# Antibody Fv mutants against a Streptomycetaceae recombinase domain

The target was a resolvase/invertase-type recombinase catalytic domain-containing protein from Streptomycetaceae.

Target sequence: MNHKTSVAYGYMRVFCDVTSQQVLAMEARIHRFAQVERLQLVSIYNEFVNGDQSVFNDLVTEVKRASAEVVIVPSLRHFSRNGLLQSLMLSRLEDAAGVEVLTLKEDGADREVPQ

Starting Fv, numbered sequentially along each chain (H: marks heavy-chain residues, L: marks light-chain residues, and target residues have no prefix): VH: EVKLDETGGGLVQPGRPMKLSCVASGFDFNNYRMNWVRQSPEKGLEWVAQIFGLDGEVETYYSDSVKGRFTISRDDSKSSVYLQMNNLRAEDMGIYYCTSQTYLSTYWGQGTLVTVSA VL: DVVMTQTPLSLPVSLGDQASISCRSSQSLLHSNGNRRLHWYLQKPGQSPKLLIYKVSNRFSGVPDRFSGSGSGTDFTLKISRVEAEDLGVYFCSQHLQSSSTFGGGTKLEIK

Structure prediction before any mutation:
């Protein structure tokens, strides 16, 4: 039993101007990210209501119940654009639920220049 | 069965360029998180650069000591990662390792020696 | 910046001894954006580093159970219950963020 697969969940906020195709594309990116990182992705939680955290609260409950190790988000702005609230939501996952938050896009990244 | 094979090291004068290559096999290379890490007696192990691609979107990251001088790149059709090193300095000398990183693990190549000598 | 400090720098042992290596981080690994990804690597003479323990206490595939890792926050320990000849080399701890890594200075495990 020395092989462990880290259990992961996804979370993304669906902003009001996002199409169904864009949601599916982002979910596919989360799935591919999990494959690259060798994580077992159980489910992706989508928050549809602007400013609401009800789905995020459900996620926190589920990751505690499942003893999940990872939550994948597209970027930290999917928690909130407010820096203080973003930090509090991150703390609820990392400190209170004991999960690590991974992002598809990190701040400070240099993009490869085409050509 | 993961294998990472570095090549391209050697002797180079300060201020000159050098390009390292790393060929990966034994895993699905596409979208993997790949790094260069160097080792010297003075500084020990030091992370240099990372390249990560997802959905055709490629992101690169550099340590401050090499930013602006080094460029990491990849060619997915050849399962290869490269490190273009420009304006080499004495502090850049060391063994350069290519690594493949996941959340659970890091695999290392055998390294290629870069010597910077006047 | 997170600094990883290992002690001791050199650890002479006899075969069959227990060995204990310490790694201390300058900042808690519990509350950072990074994680709990404190790993241990072994670099045998003439070889590249190889992953030994990931995420503080998990043995990587093929690593014997005489190796164990523990710790939390800023203080981490690698223990070898009975040192064998194949265990000799330099041990590194590392802290891994998503896009970067910081390594300890190493501890050389060597025969007295």
């Amino acid at each position: 039993m020395n092989h462990k697969t880290s259990v992961a969940y996804g979370y993304m906020r669906v902003f009001c101007d996002v199409t169904s195709q864009q949601v599916l594309a982002m979910e596919a990116r989360i799935h591919r990210f999990a494959q690259v990182e060798r994580l077992q992705l159980v489910s992706i939680y989508n928050e549809f209501v602007n400013g609401d955290q009800s789905v995020f609260n459900d996620l926190v409950t589920e990751v505690k119940r499942a003893s999940a190790e990872v939550v994948i988000v597209p970027s930290l702005r999917h928690f909130s654009r407010n820096g203080l609230l973003q930090s509090l939501m991150l703390s609820r996952l990392e400190d209170a639920a004991g999960v690590e938050v991974l992002t598809l896009k990190e701040d400070g990244a240099d993009r490869e220049v085409p050509q | 069965e993961v294998k990472l094979d570095e090549t391209g090291g050697g002797l180079v004068q300060p201020g000159r360029p050098m390009k390292l290559s790393c060929v990966a096999s034994g895993f699905d290379f596409n979208n993997y998180r790949m790094n260069w890490v160097r080792q010297s007696p003075e500084k020990g192990l030091e992370w240099v650069a990372q390249i990560f691609g997802l959905d055709g979107e490629v992101e690169t990251y550099y340590s401050d000591s090499v930013k602006g001088r080094f460029t990491i790149s990849r060619d997915d059709s050849k399962s290869s990662v490269y490190l273009q090193m420009n304006n080499l300095r004495a502090e850049d000398m060391g063994i350069y390792y290519c690594t493949s990183q996941t959340y659970l693990s890091t695999y290392w190549g055998q390294g290629t020696l870069v010597t910077v000598s006047a | 910046d997170v600094v990883m400090t290992q002690t001791p720098l050199s650890l002479p042992v006899s075969l069959g001894d227990q060995a204990s290596i310490s790694c201390r981080s300058s900042q808690s690994l519990l509350h950072s954006n990074g994680n709990r990804r404190l790993h241990w690597y072994l670099q045998k003479p003439g070889q590249s580093p190889k992953l030994l323990i990931y995420k503080v206490s998990n043995r990587f595939s093929g690593v014997p159970d005489r190796f164990s890792g523990s710790g939390s926050g800023t203080d981490f320990t690698l223990k070898i219950s009975r040192v064998e000849a194949e265990d000799l080399g330099v041990y590194f701890c590392s802290q891994h963020l998503q896009s970067s890594s910081t390594f300890g200075g190493g501890t050389k495990l060597e025969i007295k």

All structures and effects described here are predictions from a structural model and have not been verified by experiment.

## CDR-H3 and the light-chain loops

With the starting Fv as the template, H:Y103K replaced a CDR-H3 tyrosine that packed against L39, V70, E100 and L102. The tyrosine also hydrogen-bonded to E100 and, through a backbone contact, to E37. Against the template, the mutation was predicted to leave a far poorer binder. The model could not place the mutant on the target with confidence. Lysine might pair with a glutamate, but it probably could not replace a broad ring that covered hydrophobic side chains while offering a hydroxyl at its edge.

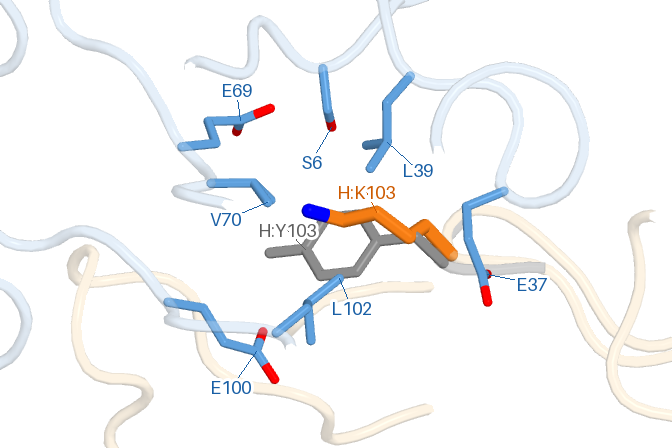
H:Y103K overlaid on the template's pose near E37, L39, V70, E100 and L102, with the old side chain in gray, the new one in orange and target residues in blue. The close-ups each come from a single predicted structure, whose polar contacts are dashed; the text counts only contacts that most of the models share.

L:Q98V changed a CDR-L3 glutamine that lay against L102 and E106 and hydrogen-bonded to the backbone of T103. This mutant was predicted to bind the target far worse. No reliable pose emerged. Valine is short, branched and without a polar group, so it presumably lacked both the reach and the chemistry to engage the edge of that target strand.

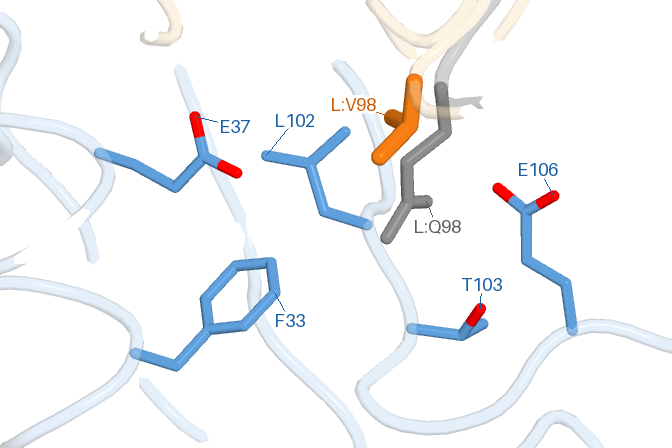
L:Q98V overlaid on the template's pose, with L102, T103 and E106.

Next door, L:S99E replaced a serine that hydrogen-bonded to E106. In this binder, the mutation did not appreciably alter predicted binding. The glutamate found no lasting partner, the pose shifted, and L:H31 stopped packing against D95. An acid is an unlikely partner for E106, but the serine's hydrogen bond appeared to be dispensable. The template kept its serine.

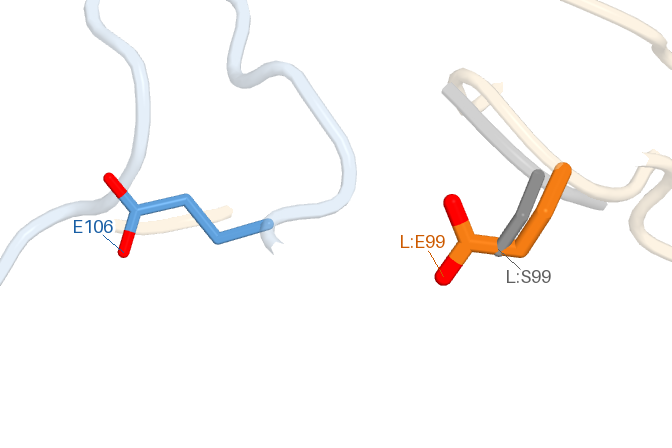
L:S99E shown with target residue E106.

L:N35A trimmed a CDR-L1 asparagine that only grazed E100. With the alanine present, the binder's hold on the target was expected to stay about the same. Alanine also grazed E100, and the packing of L:H31 against D95 was again lost. The amide had apparently contributed little, and the mutation was not kept.

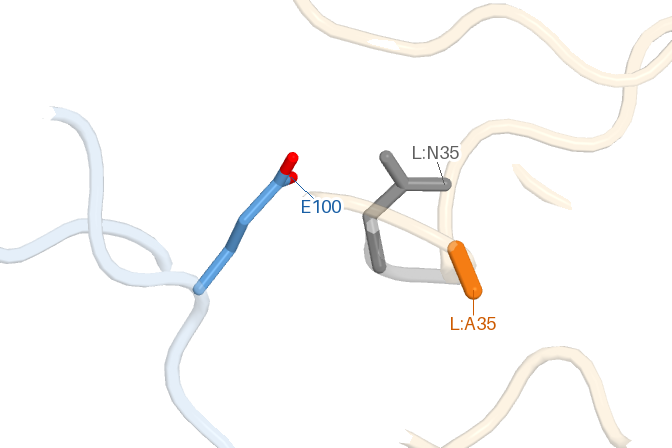
L:N35A shown with target residue E100.

H:L104N changed a CDR-H3 leucine that made only glancing contact with K4, S6, E37 and R38. In comparison to the template, the mutant showed a large gain in predicted affinity. The asparagine hydrogen-bonded to S6, and L:K55 gained its own hydrogen bond to that serine, while L:H31 lost its hydrogen bond and packing with D95. The leucine had sat among polar and charged residues with little to pack against, so a small amide was probably a better match. This mutant became the template.

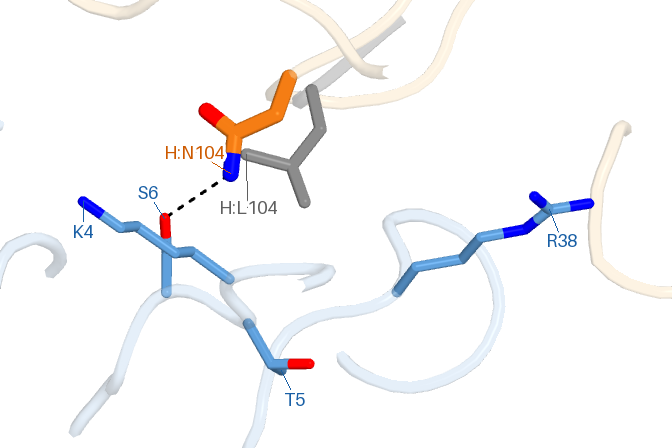
H:L104N shown with K4, T5, S6 and R38.

## CDR-H2, CDR-H1 and CDR-L1

H:L54Q replaced a CDR-H2 leucine that rested on R29, R32 and F33 along a target helix. The calculations indicated that it strongly disfavored complex formation. The mutant had no dependable position on the target. Leucine likely fitted the nonpolar surface formed by the F33 ring and the arginine stems, where a flexible polar amide would be costly to bury.

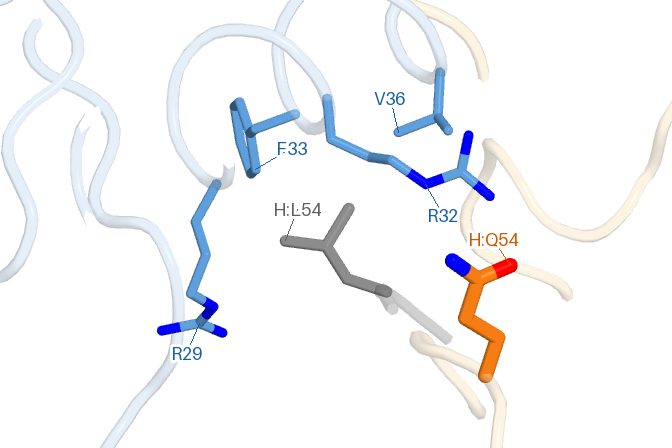
H:L54Q overlaid on the template's pose, with R29, R32, F33 and V36.

H:Y32H exchanged a CDR-H1 tyrosine that packed against V36 in this template. The mutation was predicted to leave the binder essentially unchanged. The smaller histidine only brushed V36 and R38, while H:D55 gained a salt bridge to R29. Either the tyrosine's packing was worth little or the new salt bridge offset its loss. The tyrosine was retained.

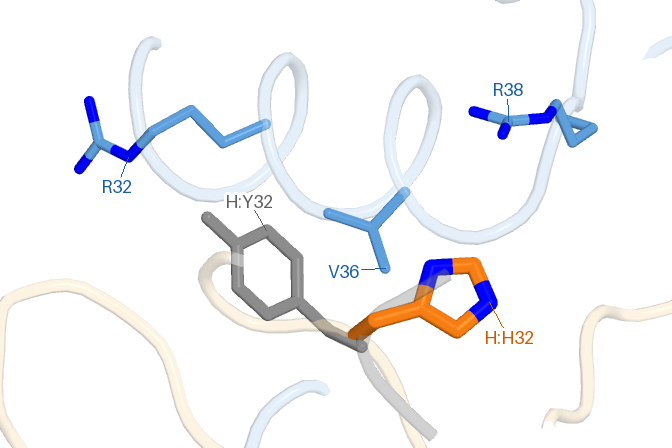
H:Y32H shown with R32, V36 and R38.

L:S32G removed the side chain of a CDR-L1 serine that lay just within reach of E94 and D95. The glycine mutant was predicted to bind about as well as the template. The pose moved, and glycine kept only a faint contact with E94. The serine seemed to supply no interaction that the complex depended on, and the template stayed as it was.

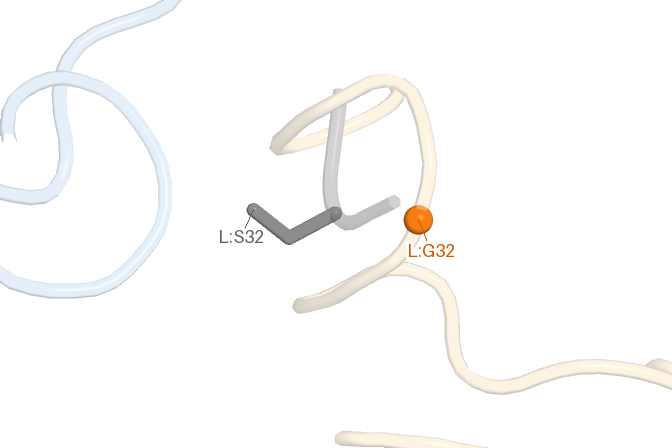
L:S32G with the template overlaid on the mutant's pose, where no target residue was close enough to draw.

H:E59S shortened a CDR-H2 glutamate that made marginal contact with K105 and E106. In this binder, the mutation boosted predicted binding. Serine itself hardly touched K105, but H:Y103 gained a backbone-to-backbone hydrogen bond with E37, and H:Y32 lost its packing on V36. Removing a negative charge near E106 may have eased repulsion and let CDR-H3 settle, although the local contacts did not establish this. The mutant, now carrying H:L104N and H:E59S, became the template.

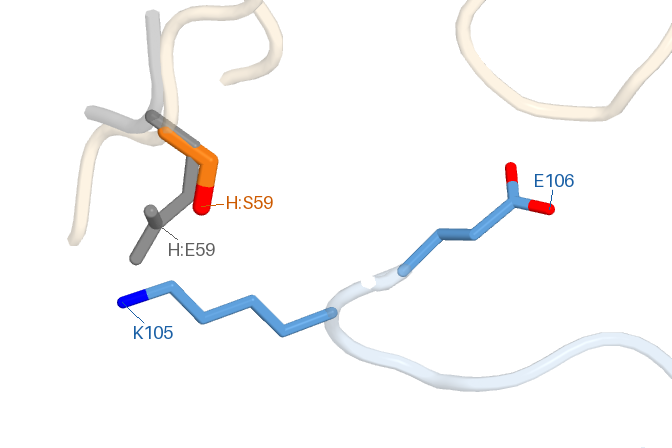
H:E59S shown with K105 and E106.

L:S32Q lengthened the CDR-L1 serine, which had no persistent target contact in this template. With glutamine there, the binder's hold was expected to loosen. Glutamine made no persistent contact either. H:Y103 lost its backbone-to-backbone hydrogen bond with E37, while H:Y32 gained a hydrogen bond to R38. Since glycine had been tolerated in the earlier template, added bulk may have been the problem, but no contact at this position explained the result. The mutation was dropped.

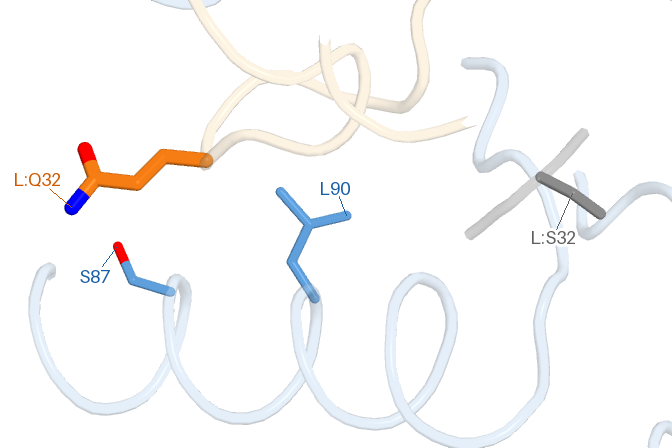
L:S32Q with the template overlaid on the mutant's pose, near S87 and L90.

## The target surface from R29 to E37

H:L54F put an aromatic ring in place of the leucine, which now packed against R32 and F33. Relative to the template, the mutant showed a large loss of predicted affinity. Phenylalanine kept both contacts and also reached the target's L104, but its neighbors rearranged. H:D55 traded its packing on R32 for packing and a salt bridge with R29, H:E57 lost its salt bridge to R29, and the framework residue H:Y61 came off E106. H:Y32 gained a hydrogen bond to R38. Taken with the glutamine result, this suggested that the site required leucine's size and shape as well as its nonpolar character.

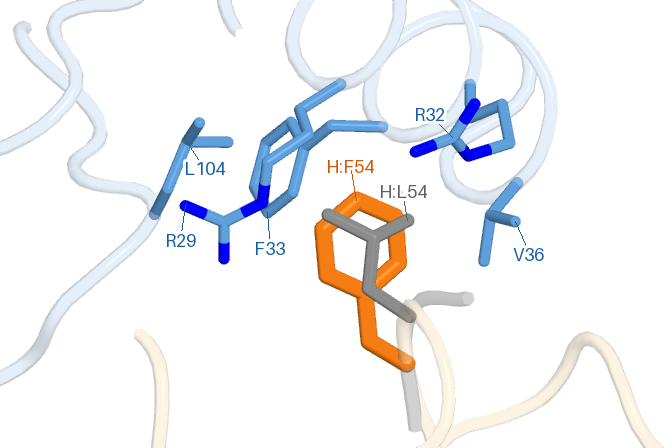
H:L54F shown with the target's R29, R32, F33, V36 and L104.

H:N31Y enlarged a CDR-H1 asparagine that packed against V36. By calculation, the mutation was roughly neutral toward complex formation. Tyrosine kept the V36 contact and extended to R32. The position evidently had room for a ring, but the extra contact was perhaps too exposed to add much. The asparagine stayed.

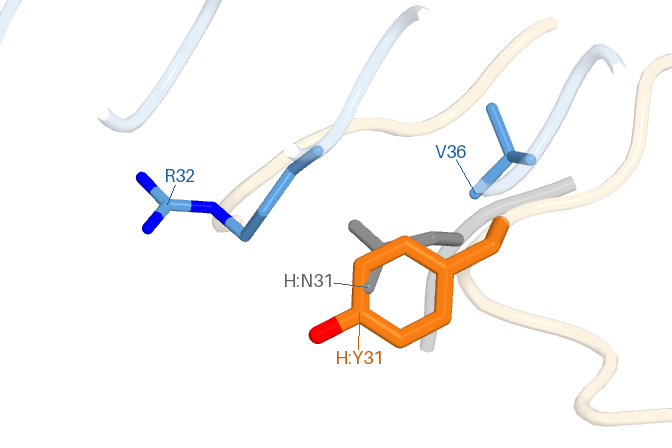
H:N31Y shown with R32 and V36.

H:R33L removed the CDR-H1 arginine that formed a salt bridge with E37. Against the template, it was predicted to give a much poorer binder. The model did not settle on a trustworthy complex. Leucine could neither reach nor neutralize the carboxylate as arginine had, which probably left E37 without its charge partner in a well-covered part of the interface.

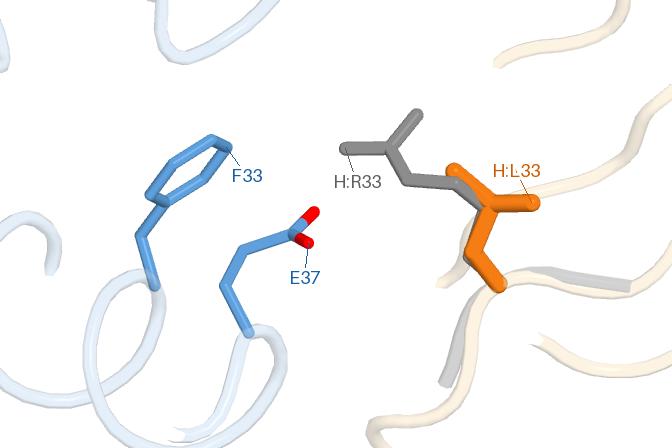
H:R33L overlaid on the template's pose, with F33 and E37.

## CDR-L2, CDR-L3 and CDR-H2

L:K55F replaced a CDR-L2 lysine that hydrogen-bonded to S6 and formed a salt bridge with E69. This mutant was predicted to bind far worse than the template. Phenylalanine made no stable contact, and H:Y103 lost both its backbone-to-backbone hydrogen bond with E37 and its hydrogen bond to E100. A nonpolar ring could serve neither of the lysine's partners, and the disturbance seemed to spread into CDR-H3.

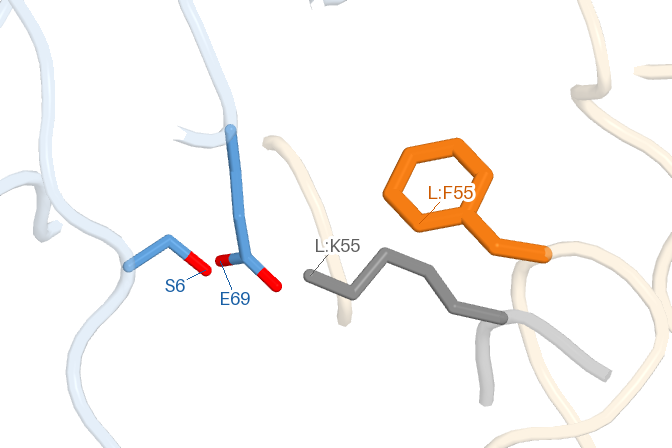
L:K55F shown with S6 and E69.

L:Q98R introduced a longer, charged side chain where glutamine packed against L102 and E106 and bonded to the T103 backbone. In this binder, the mutation sharply reduced predicted binding. Arginine kept the T103 bond, packed against F33 and E106 and formed a salt bridge with E106, but it left L102 and the pose shifted. Further salt bridges appeared, from H:R33 to E106 and from L:R37 to E112, while the hydrogen bonds from L:K55 to S6 and from L:S99 to E106 disappeared. As valine had also fared badly, the site probably needed a polar side chain of about glutamine's length. The added charge pairs did not make up for the altered fit.

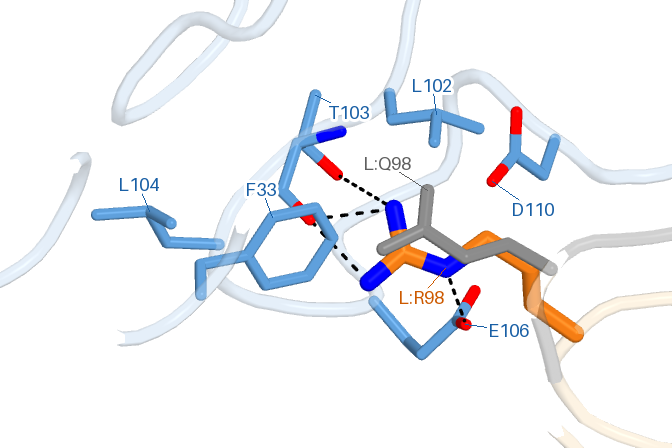
L:Q98R shown with the target's F33, L102, T103, L104, E106 and D110.

H:L54Y placed tyrosine at the leucine that packed against R32 and F33. With it present, the binder's hold was expected to loosen greatly. Tyrosine packed only against R32. As with phenylalanine, H:D55 lost its packing on R32, H:Y61 left E106, and H:Y32 gained a hydrogen bond to R38. The shared pattern suggested that an aromatic ring was too bulky to sit here without displacing its neighbors.

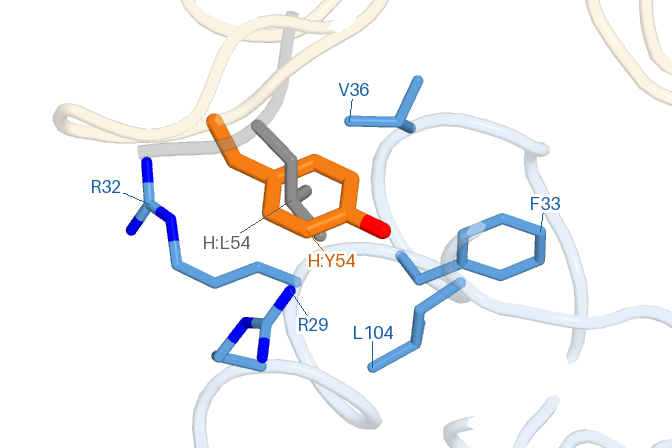
H:L54Y shown with the target's R29, R32, F33, V36 and L104.

## The interface as a whole

The best design carried H:L104N and H:E59S. It was predicted to bind far better than the starting Fv, although the modelled interface was only moderately certain.

Final sequence: VH: EVKLDETGGGLVQPGRPMKLSCVASGFDFNNYRMNWVRQSPEKGLEWVAQIFGLDGEVSTYYSDSVKGRFTISRDDSKSSVYLQMNNLRAEDMGIYYCTSQTYNSTYWGQGTLVTVSA VL: DVVMTQTPLSLPVSLGDQASISCRSSQSLLHSNGNRRLHWYLQKPGQSPKLLIYKVSNRFSGVPDRFSGSGSGTDFTLKISRVEAEDLGVYFCSQHLQSSSTFGGGTKLEIK

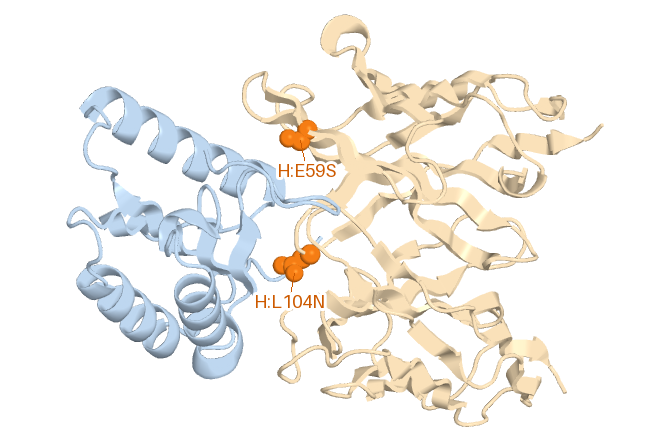
The whole final complex, with the target in pale blue, the binder in pale orange and the side chains that differ from the start as orange spheres.

The predictions favored an interface centered on H:Y103, with its ring against L39, V70 and L102 and hydrogen bonds to E100 and E37. Around it, they favored leucine at H:54 against R32 and F33, arginine at H:33 for E37, lysine at L:55 for S6 and E69, and glutamine at L:98 for L102 and the T103 backbone. A small amide at H:104 suited S6, and a small neutral residue was preferred to glutamate at H:59, near K105 and E106. The final model also paired H:D55 with R32, H:E57 with R29 and L:R37 with E100, and packed H:F52 against F33, but those binder positions were not varied.

H:31, H:32, L:35 and L:99 each accepted the substitution tried without a predicted benefit, and L:32 accepted glycine but not glutamine. The predictions argued against lysine at H:103, nonpolar replacements for H:R33 or L:K55, polar or aromatic residues at H:54, and valine or arginine at L:98. In general, they favored preserving the close-fitting contacts and matching loosely engaged positions to their polar surroundings over adding bulk or charge to reach more of the target.